The surface that this nanobody came to cover lies around the Cys-x-x-Cys active site in the thioredoxin domain of DsbD, the thiol:disulfide interchange protein of Haemophilus influenzae. It takes in the start of the active-site helix, the tryptophan just before it, and several neighbouring loops, with a mixture of nonpolar and charged side chains.

The target sequence was: TTTQSAVENMPVSQVKFKQIKNTEELDRTLAENPHSIAMLDLYADWCVACKEFEKLTFSDPQVQQQFQNILLLQVNMTKNSPENKALMERFNVMGLPTILFFDQQNNEIQGSRVTGFMDADAFSNWLKALH

The starting nanobody was: QVQLQESGGGLVQAGGSLRLSCAASGRTSSIEYMGWFRQAPGKEREFVATVNVGTGFTVYADFVKGRFTLSRDNAKNMVYLQMNSLKPEDTAVYYCGADTSPYGGGPNGDYTYWGQGTQVTVSS

Backbone model:
Amino acid sequence: TTTQSAVENMPVSQVKFKQIKNTEELDRTLAENPHSIAMLDLYADWCVACKEFEKLTFSDPQVQQQFQNILLLQVNMTKNSPENKALMERFNVMGLPTILFFDQQNNEIQGSRVTGFMDADAFSNWLKALH
Amino acid sequence: QVQLQESGGGLVQAGGSLRLSCAASGRTSSIEYMGWFRQAPGKEREFVATVNVGTGFTVYADFVKGRFTLSRDNAKNMVYLQMNSLKPEDTAVYYCGADTSPYGGGPNGDYTYWGQGTQVTVSS
């Protein structure tokens, strides 16, 4: 393509996700959120679509810019631990990847859950629509 | 209804190579992910290598360390695992798996369909 926006050429810091181990840590972290939105990414080492998100979507500069104003949280669901089972049950998660979004009152934003892979353009638009 | 048949296992000396094949038949258009798993005696089944059949994106377990290569022939509905630099700890029954879920496996990594397995034995 010959067309590029100035936004695509801006330096963007690589985002870091805070790793969450259980529901109690999740609740505490959400209560301290300095942003209007929190994102919780449930992933596993064996999950191909999760790795596709990381490599193809989260890394995209447009997505990285959107991430600057979002509290970014991850749970590693690789092992079937009691803590992981509790999180799956709390949110009725049926598979991975699953991405949850929370508002300032720490409620899941209705209709915002992402299940399965999204490419960078689709995900960037999804994040923009969370207002 | 998907059926999976593995082949290519056998006995090989350490440092050797084997190529495993998995043939898929039946309603193969519903398959989203395919891959190889293995189970050694007394251990749980573990992920080896998997692929998104639509995109070709492939994930390998850490222990592979570049020794194994997964490939696919879409026209023949075949998935291959080229195993090089084999070690005795690679000894296991190798299973081909196929999954029809958009999630890349269920919460526990269980695939929808499994083959009967093929034995790989690596002698020291």

All structures and outcomes here came from computational prediction, and none was checked at the bench. Residues are numbered sequentially along each chain, not by an antibody scheme. Each variant was built on, and compared with, the best design up to that point, called the template. The first template had no reliably placed binding mode, so its residues could not be assigned contacts.

The first mutation was glycine 106 to leucine, in the binder's CDR3. Predicted affinity was about the same, and the template was kept. Leu106 only grazed the target's Trp46 and Met94, probably burying too little surface to matter.

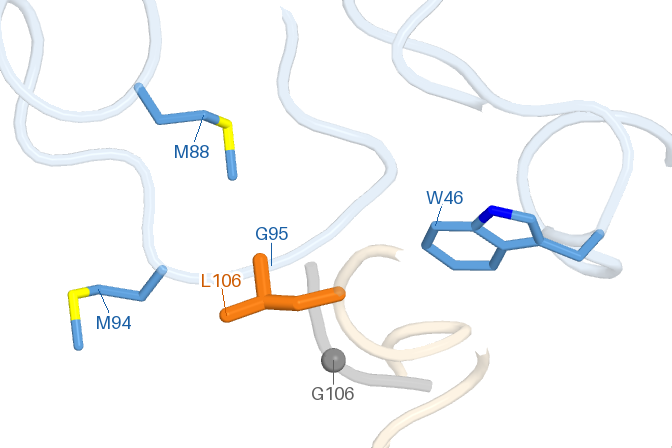
Glycine 106 to leucine, with the old residue in gray, the new one in orange, and target Trp46, Met88, Met94 and Gly95 in blue. The close-ups each come from a single predicted structure, whose polar contacts are dashed; the text goes by what most predictions agree on, which may be fewer bonds.

The next variant paired phenylalanine 57 to glycine, in CDR2, with asparagine 108 to aspartate, in CDR3. Together they were expected to hurt, and were dropped. The binder's placement remained uncertain, so neither the missing ring nor the added charge could be blamed.

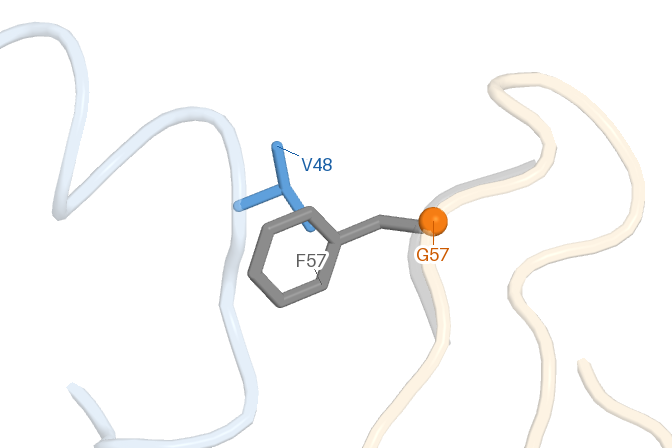
Phenylalanine 57 to glycine near target Val48, with the old binder superposed on the new pose.

Phenylalanine 57 to glutamine was then combined with tyrosine 103 to leucine, replacing an aromatic ring in both CDR2 and CDR3. This variant was less likely to bind, by the model. It gave no dependable pose from which to separate the two effects.

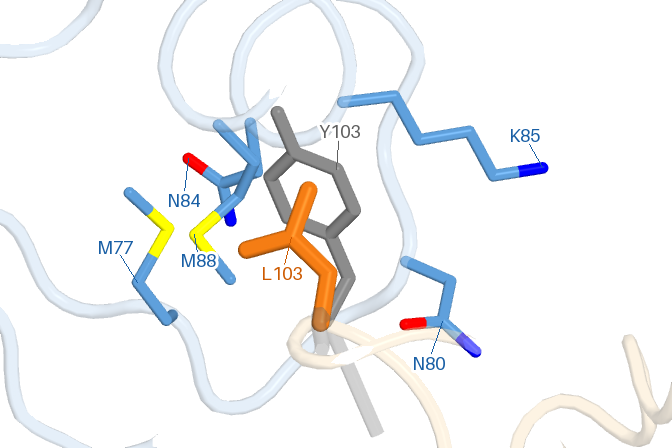
Tyrosine 103 to leucine with target Met77, Asn80, Asn84, Lys85 and Met88, the old binder overlaid on the new pose.

Valine 59 to phenylalanine and glycine 109 to leucine added nonpolar bulk to the same two loops. Predicted affinity was lower. With the binding mode still unresolved, there were no contacts to explain why.

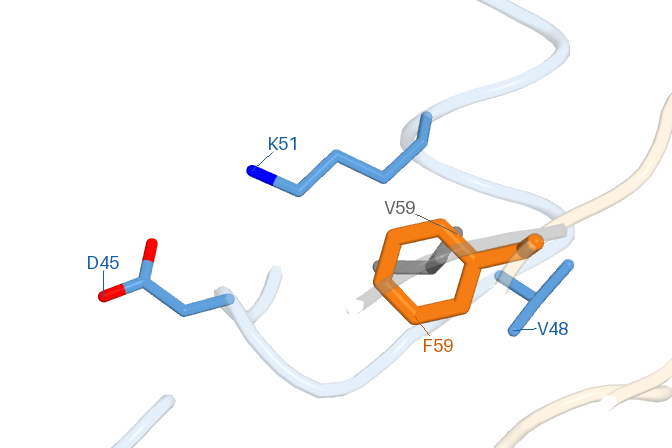
Valine 59 to phenylalanine beside target Asp45, Val48 and Lys51.

Another pairing took tyrosine 33 to proline, in CDR1, and valine 59 to tryptophan, in CDR2. The modelled interface deteriorated. Proline may have strained the local backbone, or the indole may have been too large, but the pose was too uncertain to say.

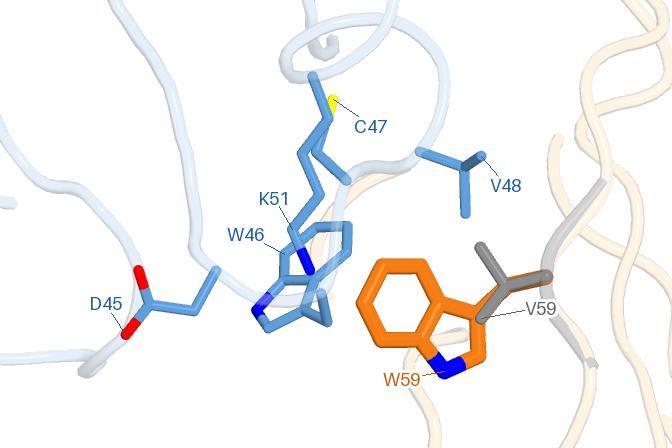
Valine 59 to tryptophan with target Asp45, Trp46, Val48 and Lys51, the old binder superposed on the new pose.

Threonine 55 to tryptophan exchanged a small polar side chain in CDR2 for a large aromatic one. It was predicted to diminish binding. The nanobody again lacked a well-defined position, leaving the cause open.

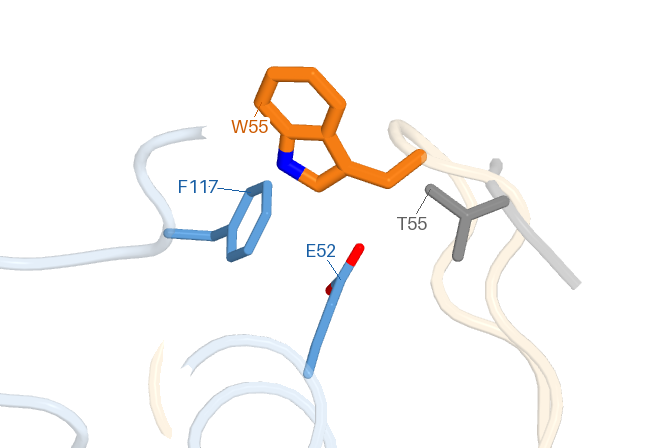
Threonine 55 to tryptophan, shown with target Glu52 and Phe117.

Tyrosine 33 to glutamate put a negative charge in place of the CDR1 ring. This was expected to hurt, so the starting design remained the template. No trustworthy contacts emerged to account for the result.

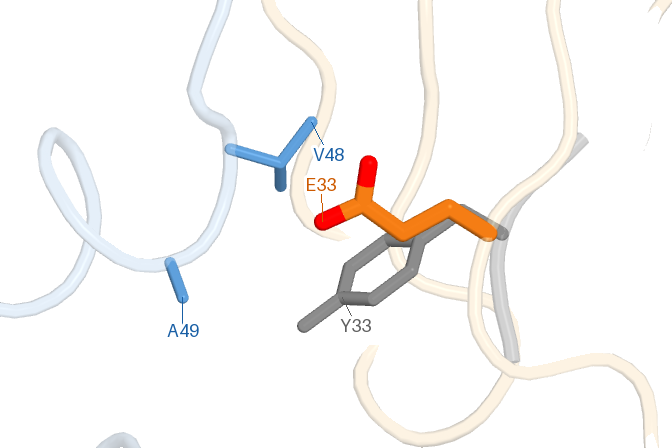
Tyrosine 33 to glutamate near target Val48 and Ala49.

Glycine 104 to glutamine introduced a polar side chain into a run of glycines in CDR3. The modelled interface improved, and this variant became the template. The binder now had a defined pose, in which Gln104 lay against the target's Trp46 and Cys47 and hydrogen-bonded to the backbone of Trp46 and Val48. Its own main chain paired with that of target Leu96. A neutral amide suits the exposed backbone groups at the start of a helix, and it probably gave this flexible loop an anchor.

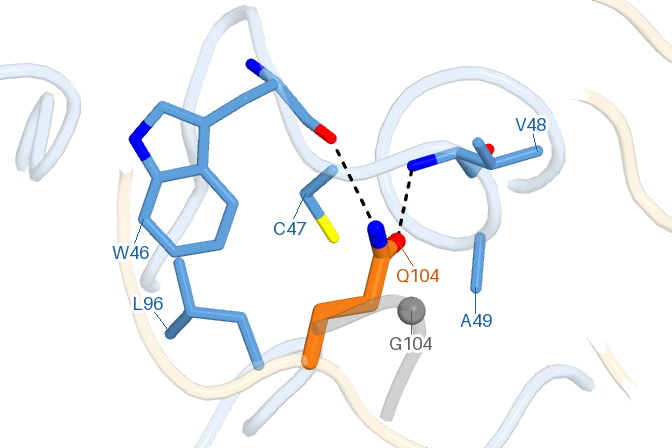
Glycine 104 to glutamine among target Trp46, Cys47, Val48, Ala49 and Leu96.

Aspartate 99 to glutamate and tyrosine 103 to leucine came together, both in CDR3. Asp99 had made no consistent contact, while Tyr103 had rested on the target's Met94, Gly95 and Leu96. Predicted affinity was higher, and both mutations were carried forward. Leu103 kept target Gly95 and Leu96 but traded Met94 for Pro97 and Thr115, and the binder's Thr55 settled against target Glu52. Glu99 still had no steady partner. A closer fit of the leucine was plausible, but it was never tested alone, and it had appeared in an unfavourable pair on the starting design.

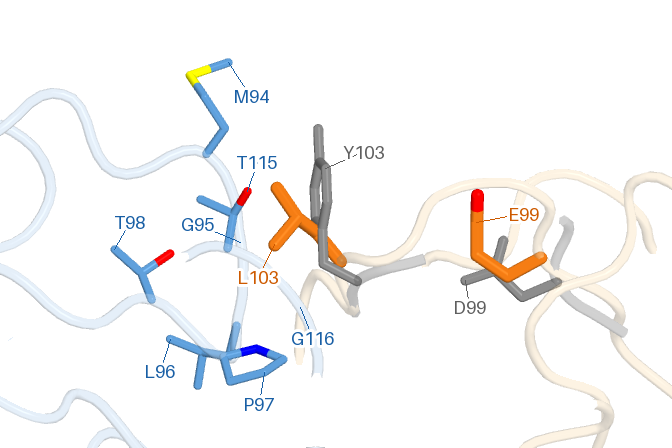
Tyrosine 103 to leucine and aspartate 99 to glutamate, with target Met94, Gly95, Leu96, Pro97 and Thr115.

Next came glutamine 104 to lysine with glycine 106 to asparagine. In this template Gln104 touched target Trp46 and Cys47 and bonded to the backbones of Val48 and Leu96, whereas Gly106 just brushed Trp46. The variant was far less likely to bind, by the model, and was discarded. The defined pose disappeared. Lysine cannot reproduce an amide's paired donor and acceptor, which made loss of the anchor a likely cause, although the asparagine could also have contributed.

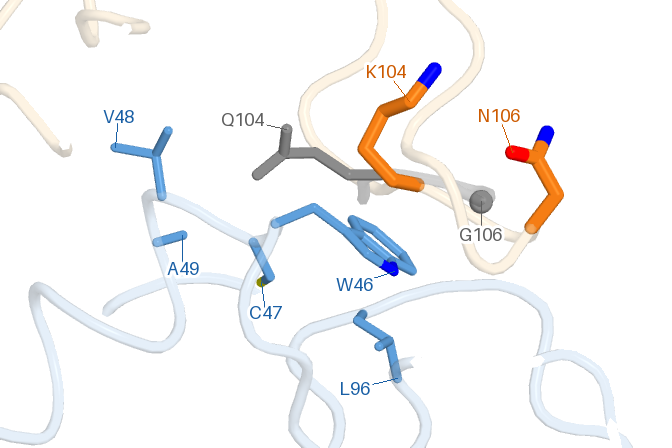
Glutamine 104 to lysine and glycine 106 to asparagine, with target Trp46, Cys47, Val48 and Leu96.

Glycine 106 to leucine was then tried on the current template, where the glycine's only contact was that light touch on target Trp46. It was predicted to boost binding and was kept. Leu106 sat in a hydrophobic pocket formed by the target's Trp46, Met77, Met88, Val93, Met94, Gly95 and Leu96, and made a main-chain hydrogen bond with Met94. This apparently outweighed the packing lost between binder Thr55, Gln104 and Pro107 and target Glu52, Cys47 and Trp46, respectively. The same mutation had been neutral in the starting design, which suggested that the leucine could fill the pocket only once the intervening mutations had positioned the loop.

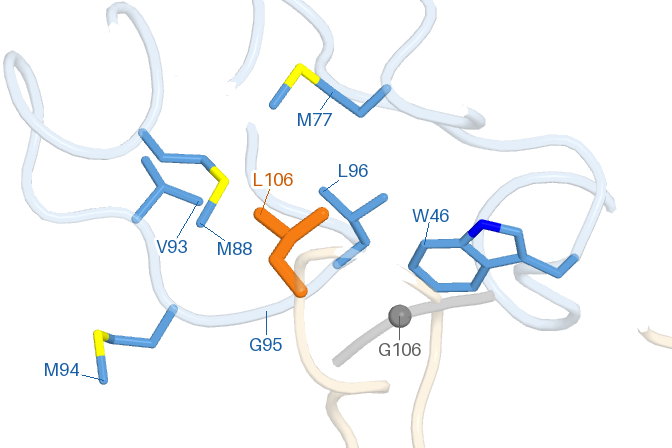
Glycine 106 to leucine with target Trp46, Met77, Met88, Val93, Met94 and Leu96.

Tyrosine 111 to proline altered a residue late in CDR3 that had no persistent contact with the target. Predicted affinity was much higher, and the proline joined the template. Pro111 made no steady contact either, but the binder's Thr50 and Phe57 now pressed on target Val48, while Leu103 drew away from target Pro97. These shifts hardly explained so large an effect. Proline restricts the backbone, and it may have held CDR3 in a shape that let the rest of the nanobody sit better.

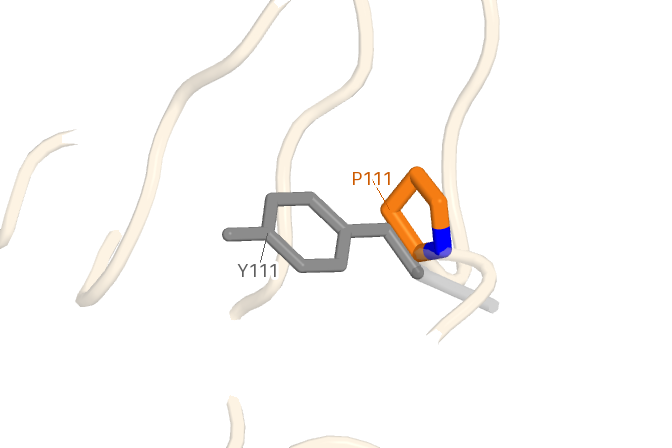
Tyrosine 111 to proline, with no target residue near enough to be drawn.

In CDR2, asparagine 52 to leucine replaced a side chain that hydrogen-bonded to the target's Glu52. The modelled interface deteriorated, and the asparagine stayed. Leu52 lay against target Val48, Ala49 and Glu52, and binder Phe47 and Gln104 picked up target Asp45 and Cys47, respectively, but binder Tyr33 lost target Val48. The added packing probably did not repay depriving a carboxylate of a polar partner.

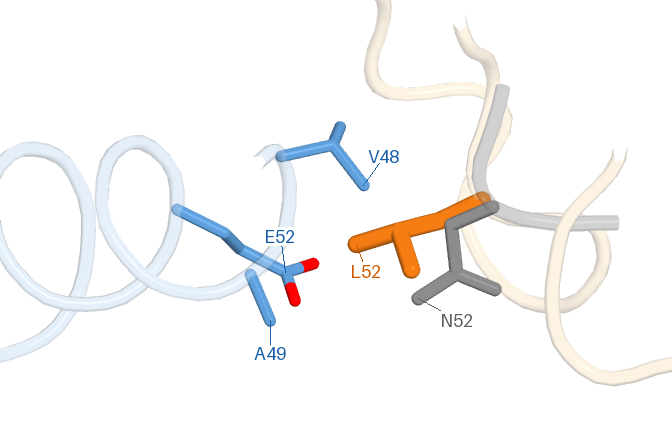
Asparagine 52 to leucine beside target Val48, Ala49 and Glu52.

Proline 107 to phenylalanine changed a CDR3 residue that leaned on target Asn80. The mutation was expected to hurt and was not retained. The ring reached the target's Met77, Asn80, Asn84, Lys85 and Met88, and Leu103 regained target Pro97. However, the neighbouring Leu106 lost its main-chain bond to target Met94 and its packing against Met94 and Gly95. The larger, less constrained residue seemed to make its own contacts at its neighbour's expense.

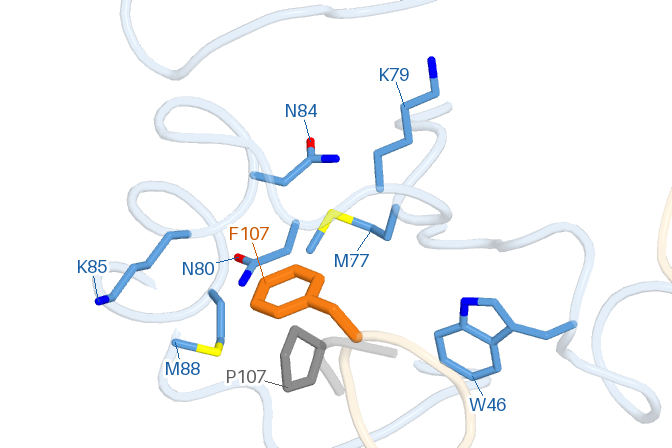
Proline 107 to phenylalanine with target Met77, Asn80, Asn84, Lys85 and Met88.

Tyrosine 33 to isoleucine shortened the CDR1 side chain that rested on target Val48. Predicted affinity was lower, so the template stood. Ile33 only skimmed that valine, binder Thr50 lost it too, and Leu106 came off target Gly95, although framework Phe47 gained target Asp45. The tyrosine's reach probably helped to keep the target's Val48 covered.

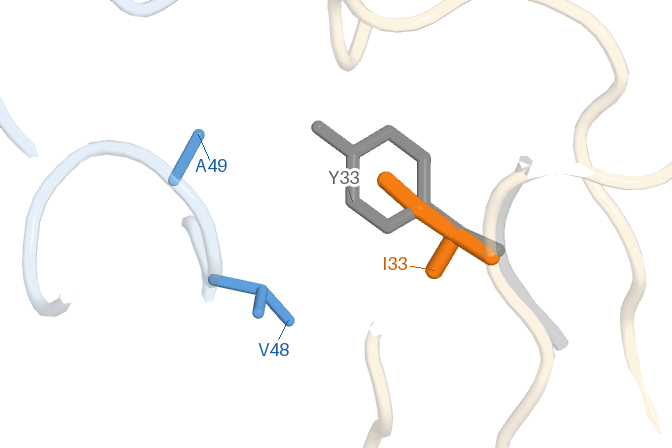
Tyrosine 33 to isoleucine near target Val48 and Ala49.

Phenylalanine 57 to alanine removed a CDR2 ring that spread across the target's Val48, Lys51, Glu52 and Lys55. Predicted binding was essentially unchanged, and the template kept its phenylalanine. Ala57 touched only target Glu52, while binder Phe47 and Val59 gained target Asp45 and Trp46, respectively. Either those contacts compensated, or a ring lying largely on flexible charged side chains had contributed little.

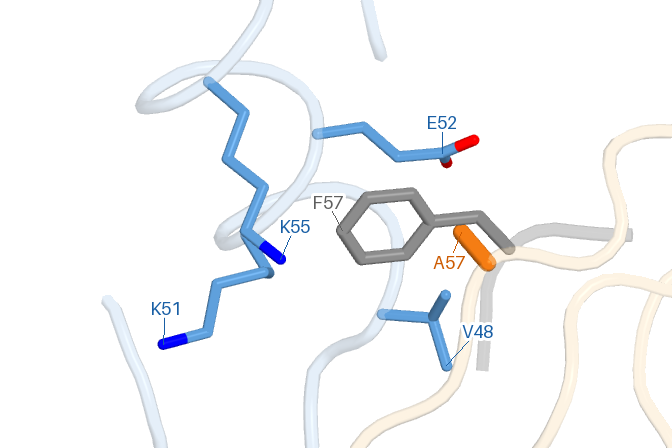
Phenylalanine 57 to alanine with target Val48, Lys51, Glu52 and Lys55.

Glycine 109 to arginine placed a long, charged side chain at a CDR3 position that had lightly touched target Trp46. It was predicted to diminish binding sharply and was rejected. Arg109 found no stable partner, and Leu106 lost the target's Trp46, Met77 and Val93. The loop may have needed glycine's small size or backbone freedom here to seat the leucine.

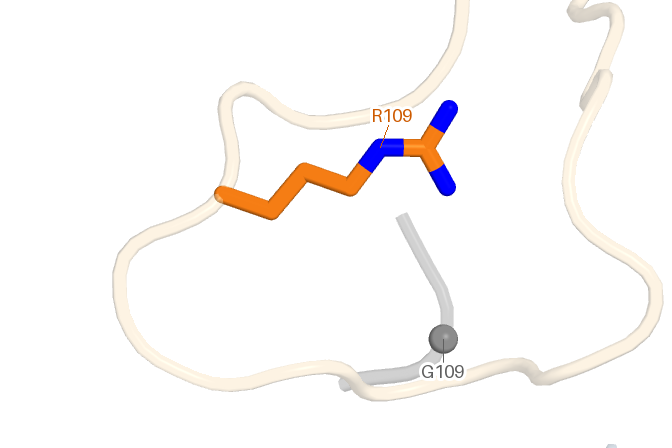
Glycine 109 to arginine, with the old binder overlaid on the new pose and no target residue close enough to show.

The best design overall was therefore the template that carried aspartate 99 to glutamate, tyrosine 103 to leucine, glycine 104 to glutamine, glycine 106 to leucine and tyrosine 111 to proline, all in CDR3. Its interface was confidently modelled, and its predicted affinity was far higher than that of the starting nanobody.

Its sequence was: QVQLQESGGGLVQAGGSLRLSCAASGRTSSIEYMGWFRQAPGKEREFVATVNVGTGFTVYADFVKGRFTLSRDNAKNMVYLQMNSLKPEDTAVYYCGAETSPLQGLPNGDPTYWGQGTQVTVSS

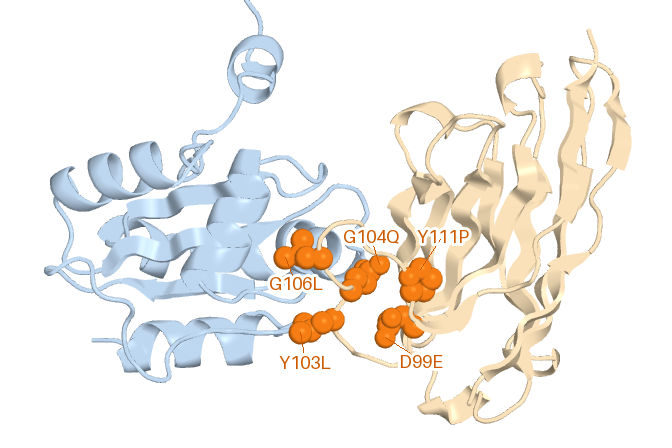
The whole final complex, with the target in pale blue, the binder in pale orange, and side chains that differ from the start as orange spheres.

Against this target, the predictions favoured a CDR3 that combined backbone recognition with hydrophobic packing. That meant a glutamine at binder position 104, bonding to the target's main chain at Trp46 and Val48, and, with the loop in place, a leucine at 106 in the pocket between target Trp46 and the methionines. Both residues also paired their main chains with the target loop running from Met94 to Leu96. A leucine at 103 fitted alongside, though its benefit was never separated from that of Glu99. Loop shape appeared to matter as well, with proline preferred at 107 and 111 and glycine at 109.

On the active-site helix, the models favoured tyrosine at binder position 33 over target Val48, and a hydrogen-bonding asparagine at 52, which shared the target's Glu52 with binder Thr55. Position 57 tolerated alanine. Binder Phe47, Thr50 and Val59 supplied further packing, while framework Asp62 sat near the like-charged target Asp45, a possible repulsion that went untested. The predictions argued against trading the hydrogen-bonding amides for nonpolar or charged groups, and against bulk at 107 or 109 that unseated Leu106, even when the new side chain touched more of the target.